User: The target is an HTH asnC-type domain-containing protein from the TACK group.

Target sequence: MARRPREYLDELDKKILNMLQKDGRLSFTDIAKKLKIPQSTARFKVLNLISRGYIKKFVAIPDYEKIGYPYALVMLLDVDLNKISDIMGELENMEEIHHVLQTTGRHDLVAIFMAASLQHINEIVKKVKTMPGIKGAEVLVVTGRLIISPGVPVK

Starting minibinder: SSAKEEADRMLSELVSIFKNTTGPLSEDANKLIFDFMKLLHENMDMEEIDEFTQIFLAAYEKYLKKRQ

A model of the two together, with the target as the first chain:
């Protein structure tokens, strides 16, 4: 099946994506002023980027410690290959989930959670380990600073 | 005037596509949108671009509401 062609992502689209990755609250007017285009063009391009799936969502990134989630937990998971999609779906639905990554190497999945307490960590670990298809789990509690730097340059 | 005539033809076709499509747009439709916007920005001033784009947006936004 053919991949979606990139020839429909023009230079203005790339500039808008780069701007919104730095400040998702920019209005259509702000974008239009900075790029020297009509507001209607900026509006169309943002709507089109969302509709085409180039922008998946707009979200705030909170300070997790200030909102009551001072712990981060990394789980390295070995899973039954036949159940990997079900397991990823279960992980995605957990309120504490931050990232789910399918990787090469010794493990099948990496899951990153935010947690409110050591007791909450234990609850997360128990819930994940009891999911059907989990064959093994290594638990890493993050002891240092959590740095989140979203965005990549669109070239 | 030749660019405006071509823009009118592309816009009429796009409006028809938006009215008649309930799912994702085809590759050809997405290319037409791209070509239409390129034609406007390469050949017209900001006021002319805005006039064409407002008509386009009215149809496009109705199409987006149907998809939701």
């Amino acid at each position: 099946m053919a991949r979606r062609p990139r020839e429909y992502l023009d230079e203005l689209d790339k500039k808008i994506l780069n701007m919104l990755q730095k400040d998702g609250r920019l209005s259509f007017t702000d974008i239009a002023k900075k790029l020297k285009i009509p507001q209607s063009t900026a509006r169309f391009k943002v709507l089109n980027l969302i509709s085409r799936g180039y922008i998946k969502k707009f979200v705030a990134i909170p300070d997790y410690e200030k909102i009551g989630y001072p712990y981060a937990l990394v789980m390295l998971l070995d899973v039954d290959l036949n159940k990997i999609s079900d397991i990823m779906g279960e992980l995605e639905n957990m309120e504490e989930i931050h990232h789910v990554l399918q990787t090469t190497g010794r493990h099948d999945l990496v899951a990153i959670f935010m947690a409110a307490s050591l007791q909450h960590i234990n609850e997360i670990v128990k819930k994940v380990k009891t999911m059907p298809g989990i064959k093994g789990a290594e638990v890493l509690v993050v002891t240092g600073r959590l740095i989140i730097s979203p965005g990549v340059p669109v070239k | 005037s030749s660019a405006k005539e071509e823009a009118d033809r592309m816009l009429s076709e796009l409006v028809s596509i938006f009215k008649n499509t309930t799912g994702p747009l085809s590759e050809d439709a997405n290319k037409l949108i791209f070509d239409f916007m390129k034609l406007l920005h390469e050949n017209m001033d900001m006021e002319e671009i805005d006039e064409f784009t407002q008509i386009f947006l009215a149809a496009y936004e109705k199409y987006l509401k149907k998809r939701q």

Model: All structures and binding changes here come from a model's predictions for each variant, not from measurements.

User: Is the binder with Phe34 to Thr and Glu61 to Lys worth synthesizing for tighter binding?

Model: No, it is predicted to bind far worse, with no reliable pose. Phe34 rests against target Tyr8 and Asp10, while Glu61 forms a salt bridge with target Arg43. Threonine offers less surface and lysine may repel the arginine, so either could be responsible.

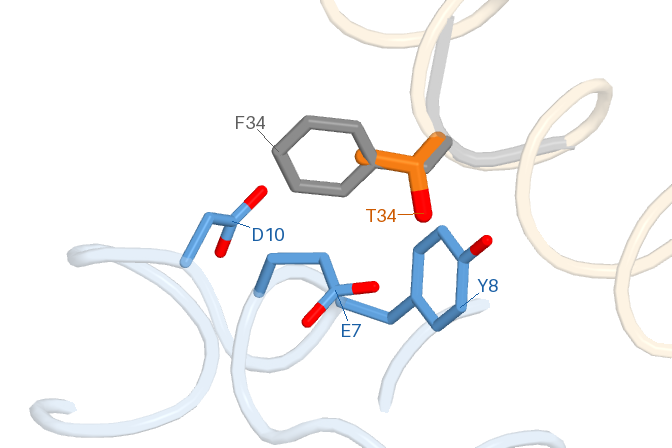
Phe34 to Thr, overlaid on the parent pose near target Tyr8 and Asp10, with the old side chain gray, the new orange and target residues blue. The close-ups each come from a single predicted structure, whose polar contacts are dashed; the discussion ignores those that don't recur across predictions.

User: Is Met46 to Phe worth pursuing?

Model: Yes, predicted binding improves, and this becomes the parent sequence. Both side chains touch target Ile37 and Pro38, but a rigid ring may cover that nonpolar loop patch better than flexible methionine.

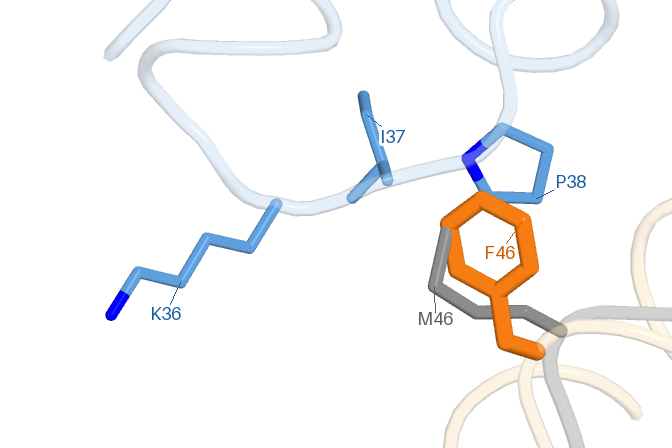
Met46 to Phe beside target Lys36, Ile37 and Pro38.

User: Assess whether Glu27 to Asp damages binding.

Model: It does; predicted binding suffers, so Glu27 stays. Either acid only grazes target Arg6 and Tyr8. Elsewhere, binder Asn30 loses target Arg52 while binder Tyr60 gains packing against target Asn48, which does not clearly explain the decline.

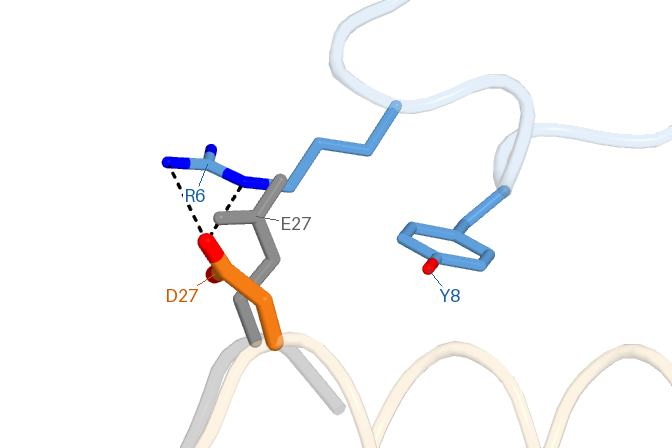
Glu27 to Asp near target Arg6 and Tyr8.

User: Is Phe34 to Leu with Phe56 to Tyr bad news for binding?

Model: Yes, very bad news in the prediction, which finds no dependable pose. Phe34 lies against target Tyr8, and Phe56 against target Phe44. Losing the first ring or adding a hydroxyl to the second could disturb that packing.

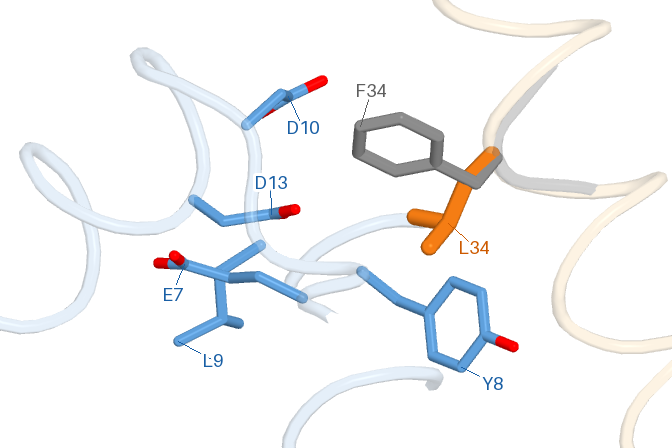
Phe34 to Leu, overlaid on the parent pose near target Tyr8, Leu9 and Asp10.

User: Would you expect Thr53 to Leu with Phe56 to Leu to loosen the binder's hold?

Model: No, the predicted hold is much tighter, making this the parent sequence. Thr53 touches only target Ser40, whereas Leu53 also reaches Thr41 and Phe44. Leu56 keeps the Phe44 contact, and binder Tyr60 gains packing against target Leu47 and Asn48. The helix may seat more snugly, though neither mutation can take sole credit.

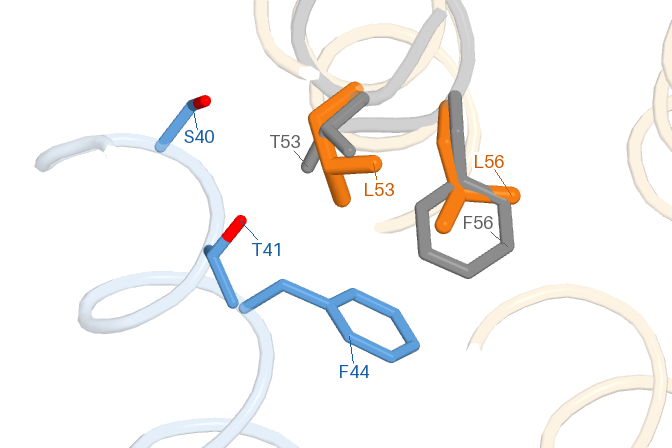
Thr53 to Leu and Phe56 to Leu by target Ser40, Thr41 and Phe44.

User: Is Phe46 to Thr with Tyr60 to Asp worth synthesizing?

Model: No, predicted binding is far weaker, and the pose is uncertain. Phe46 covers target Ile37 and Pro38, while Tyr60 spans target Phe44, Leu47 and Asn48, hydrogen bonding to the last. Small polar replacements probably leave both patches uncovered.

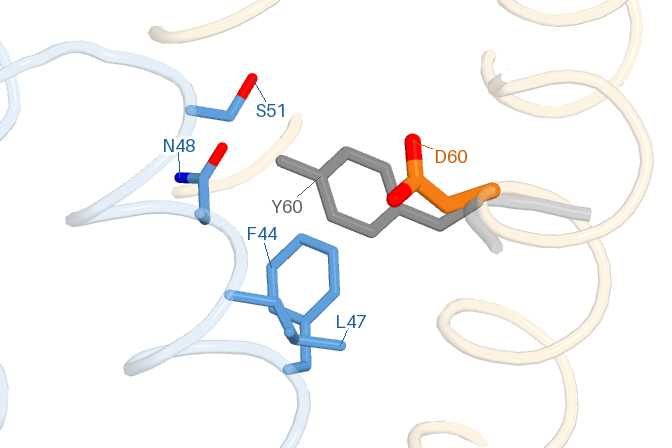
Tyr60 to Asp, overlaid on the parent pose near target Phe44, Leu47 and Asn48.

User: Is Glu61 to Gln worth pursuing?

Model: No, it is predicted to bind far worse, with no trustworthy pose. Glu61 pairs with target Arg43 and leans on Leu47. Glutamine is similar in size but neutral, suggesting that the charge matters.

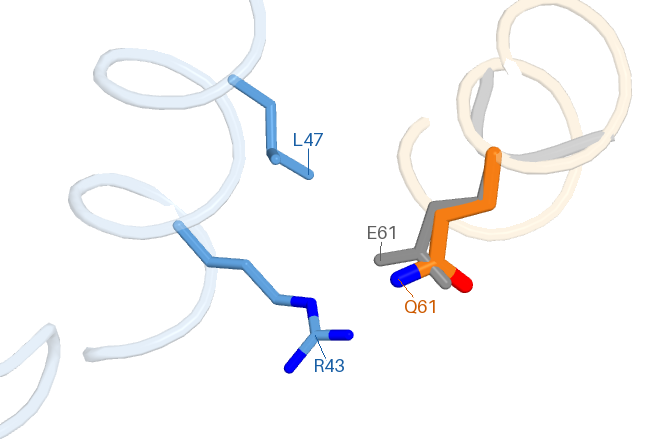
Glu61 to Gln, overlaid on the parent pose near target Arg43 and Leu47.

User: Assess whether Ile33 to Val with Glu61 to Tyr damages binding.

Model: It does; predicted binding suffers badly, and no pose is convincing. Valine shortens a side chain that touches target Phe44, and tyrosine cannot form the salt bridge to target Arg43. Losing that charge may suffice, leaving valine's effect unknown.

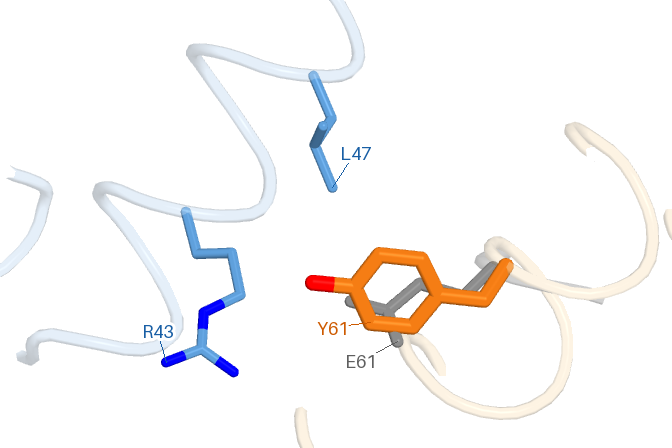
Glu61 to Tyr near target Arg43 and Leu47.

User: Is Asn30 to Asp with Phe46 to Gln bad news?

Model: Yes, predicted binding falls sharply, without a reliable pose. Asn30 touches target Arg52, which an acid might suit, but glutamine replaces the ring on target Ile37 and Pro38 with a polar group. Their effects cannot be separated.

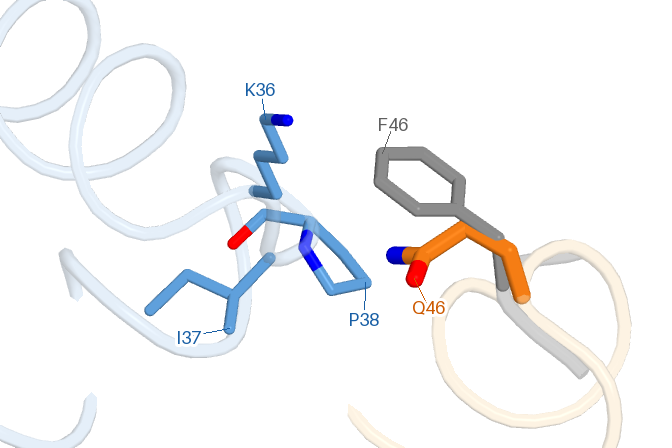
Phe46 to Gln, overlaid on the parent pose near target Ile37 and Pro38.

User: Would you expect Phe46 to His with Glu61 to Leu to loosen the hold?

Model: Yes, the modelled hold loosens greatly, and the pose is unresolved. Histidine is a more polar cover for target Ile37 and Pro38. Leucine might suit target Leu47 but forfeits the Arg43 salt bridge, so histidine need not be the cause.

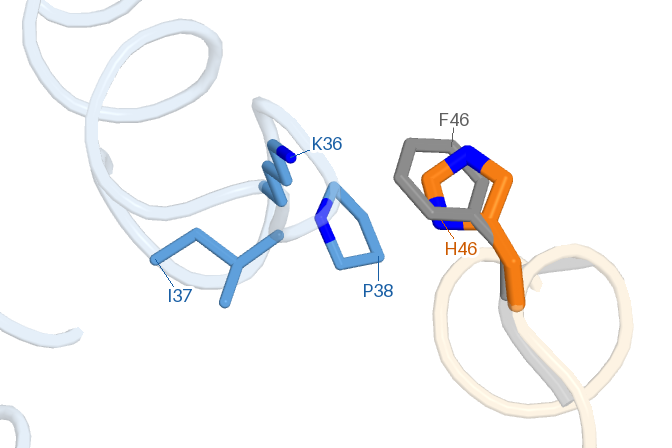
Phe46 to His, overlaid on the parent pose near target Ile37 and Pro38.

User: Is Asn30 to Phe worth synthesizing?

Model: No, it is predicted to bind far worse. The ring keeps the contact with target Arg52 and adds Tyr8, but binder Leu64 loses target Leu47, and binder Arg67 loses its hydrogen bond to target Ser51. The bulk may pry the end of the third helix away.

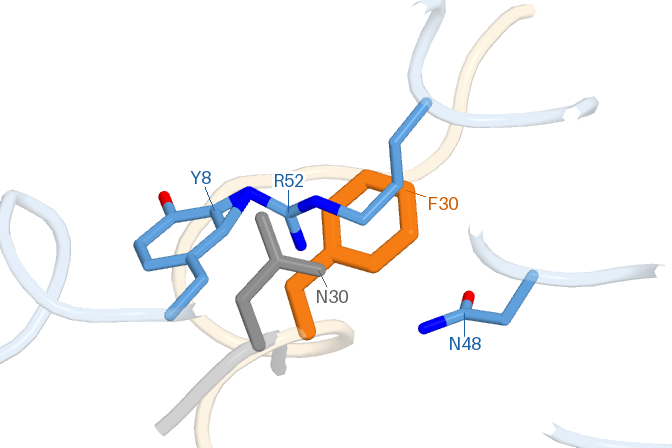
Asn30 to Phe among target Tyr8, Asn48 and Arg52.

User: Is Phe34 to Met worth pursuing?

Model: No, predicted binding is worse. Phe34 touches target Tyr8, Leu9 and Asp10, and methionine misses Leu9. Binder Met37 gains target Thr41, but binder Leu64 loses target Leu47. A broad ring seems to fit this loop better.

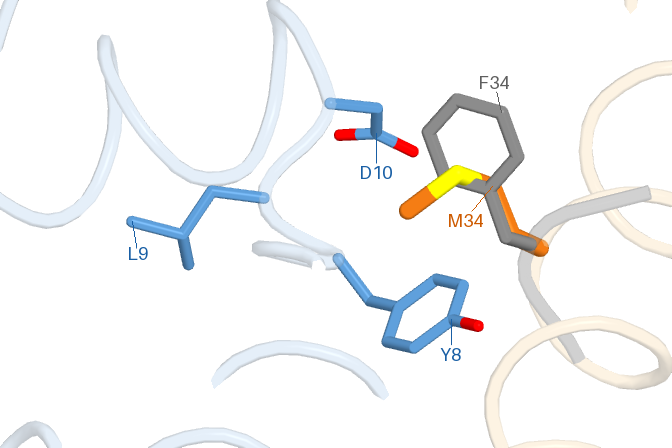
Phe34 to Met against target Tyr8, Leu9 and Asp10.

User: Assess whether Tyr63 to Asp with Arg67 to Met damages binding.

Model: It does; predicted binding drops steeply. Tyr63 only brushes target Ser51, and aspartate makes no lasting target contact. Methionine merely skims Ser51, losing Arg67's hydrogen bond. Together they probably leave this helix end poorly anchored.

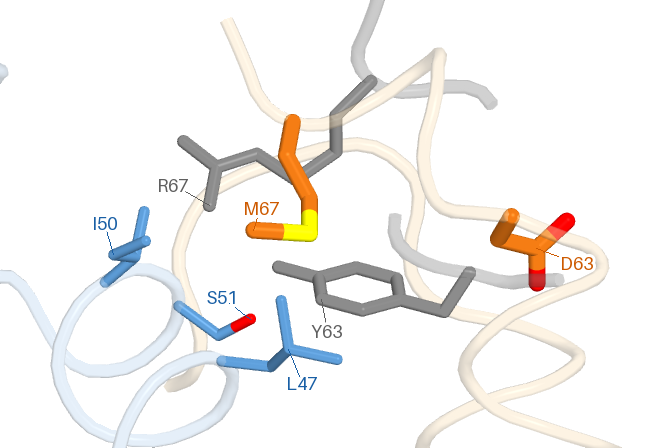
Tyr63 to Asp and Arg67 to Met near target Leu47, Ile50 and Ser51, with the parent overlaid on the new pose.

User: Is Leu57 to Gln bad news?

Model: Yes, predicted binding is far poorer, with no credible pose. Leu57 nestles among target Ser40, Arg43 and Phe44, where a polar amide would probably be costly to bury.

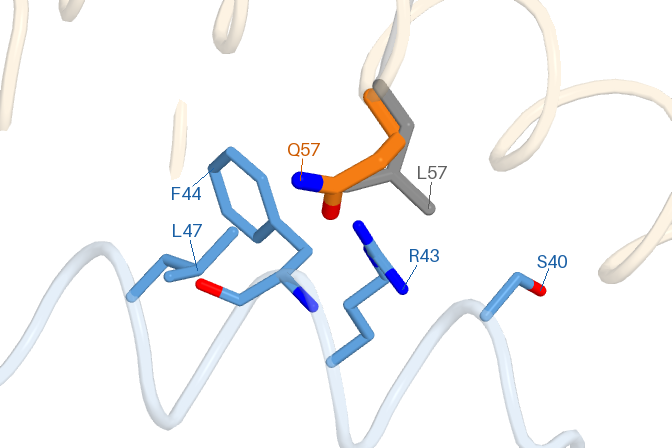
Leu57 to Gln, overlaid on the parent pose near target Ser40, Arg43 and Phe44.

User: Would you expect Asn30 to Gln with Leu53 to Thr to loosen the hold?

Model: No, the predicted hold tightens, and this becomes the parent sequence. The longer Gln30 keeps target Arg52 and adds a hydrogen bond to Asn48. Restoring Thr53 gives up contact with target Phe44 but adds hydrogen bonds to Ser40 and Thr41, while binder Phe18 now reaches Phe44. The new bonds plausibly help, though neither mutation is assessed alone.

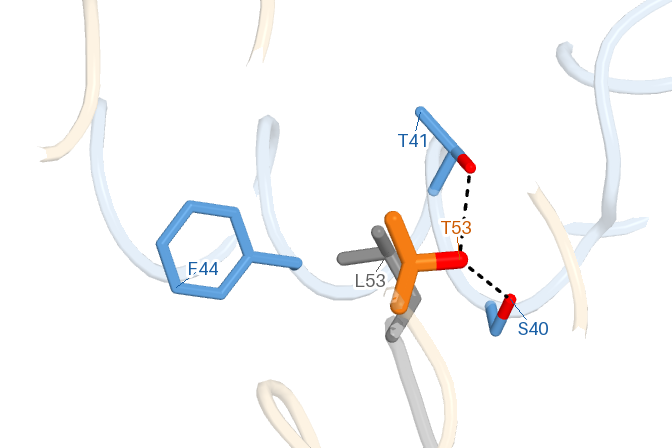
Leu53 to Thr beside target Ser40, Thr41 and Phe44.

User: Is Asp50 to Val with Thr53 to Gln worth synthesizing?

Model: No, predicted binding is much worse, and the pose is unreliable. Asp50 touches target Pro38 and hydrogen bonds to Ser40, while Thr53 bonds to target Ser40 and Thr41. Valine's side chain cannot hydrogen bond, and glutamine may be too long here.

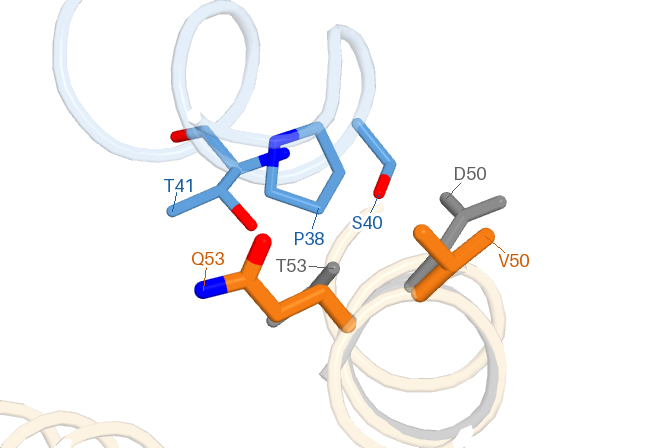
Asp50 to Val and Thr53 to Gln, overlaid on the parent pose near target Pro38, Ser40 and Thr41.

User: Is Phe34 to Ser with Leu57 to Met worth pursuing?

Model: No, it is predicted to bind far worse. Serine loses the ring's contacts with target Tyr8 and Leu9 and hardly reaches Asp10. Met57 keeps target Arg43 and Phe44 but trades Ser40 for Leu47. The missing ring is a likely contributor, though methionine may share the blame.

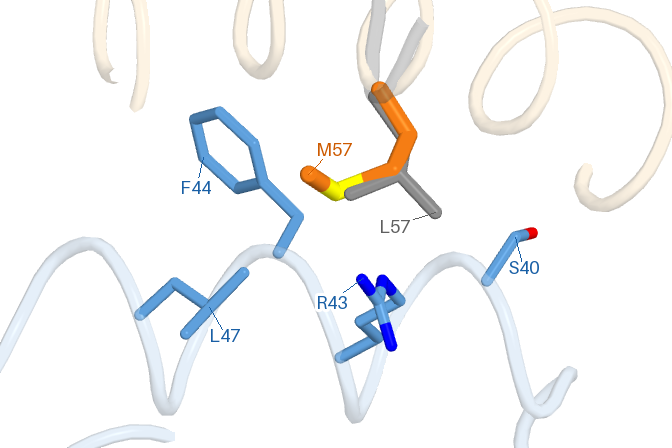
Leu57 to Met among target Ser40, Arg43, Phe44 and Leu47.

User: Which design is best overall, and what does this target want?

Model: The best carries Asn30 to Gln, Met46 to Phe and Phe56 to Leu, with Thr53 restored. It is predicted to bind far better than the start, with a confidently modelled interface.

Final sequence: SSAKEEADRMLSELVSIFKNTTGPLSEDAQKLIFDFMKLLHENMDFEEIDEFTQILLAAYEKYLKKRQ

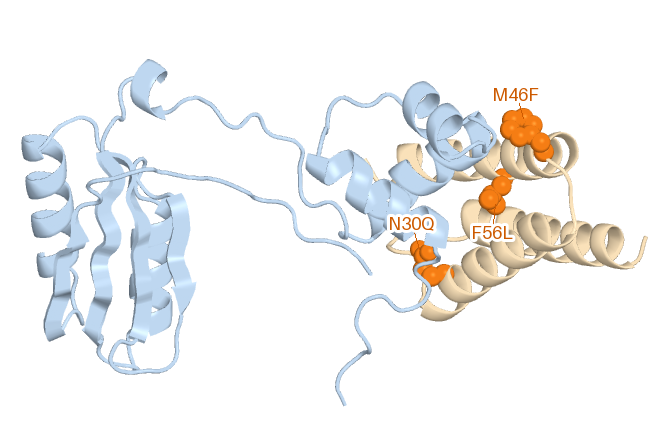
The final complex, with the target pale blue, the binder pale orange and side chains that differ from the start as orange spheres.

The predictions favor nonpolar packing around target Phe44, supplied by binder Phe18, Ile33, Met37, Leu56, Leu57 and Tyr60. They also favor phenylalanine on two target loops: binder position 34 against Tyr8, Leu9 and Asp10, and position 46 against Ile37 and Pro38.

Among polar contacts, the clearest preference is a negative charge at binder position 61, facing target Arg43. The best model also has hydrogen bonds from binder Asp50 to target Ser40, Thr53 to target Ser40 and Thr41, Gln30 and Tyr60 to target Asn48, and Arg67 to target Ser51, although their individual worth is unresolved.

In the binder, the predictions argue against removing the charge at 61, a polar residue at 57, a bulky ring at 30, losing the ring at 34 and shortening Glu27. Polar replacements at 46 and aspartate at 60 also look unfavorable, but appear only alongside other mutations.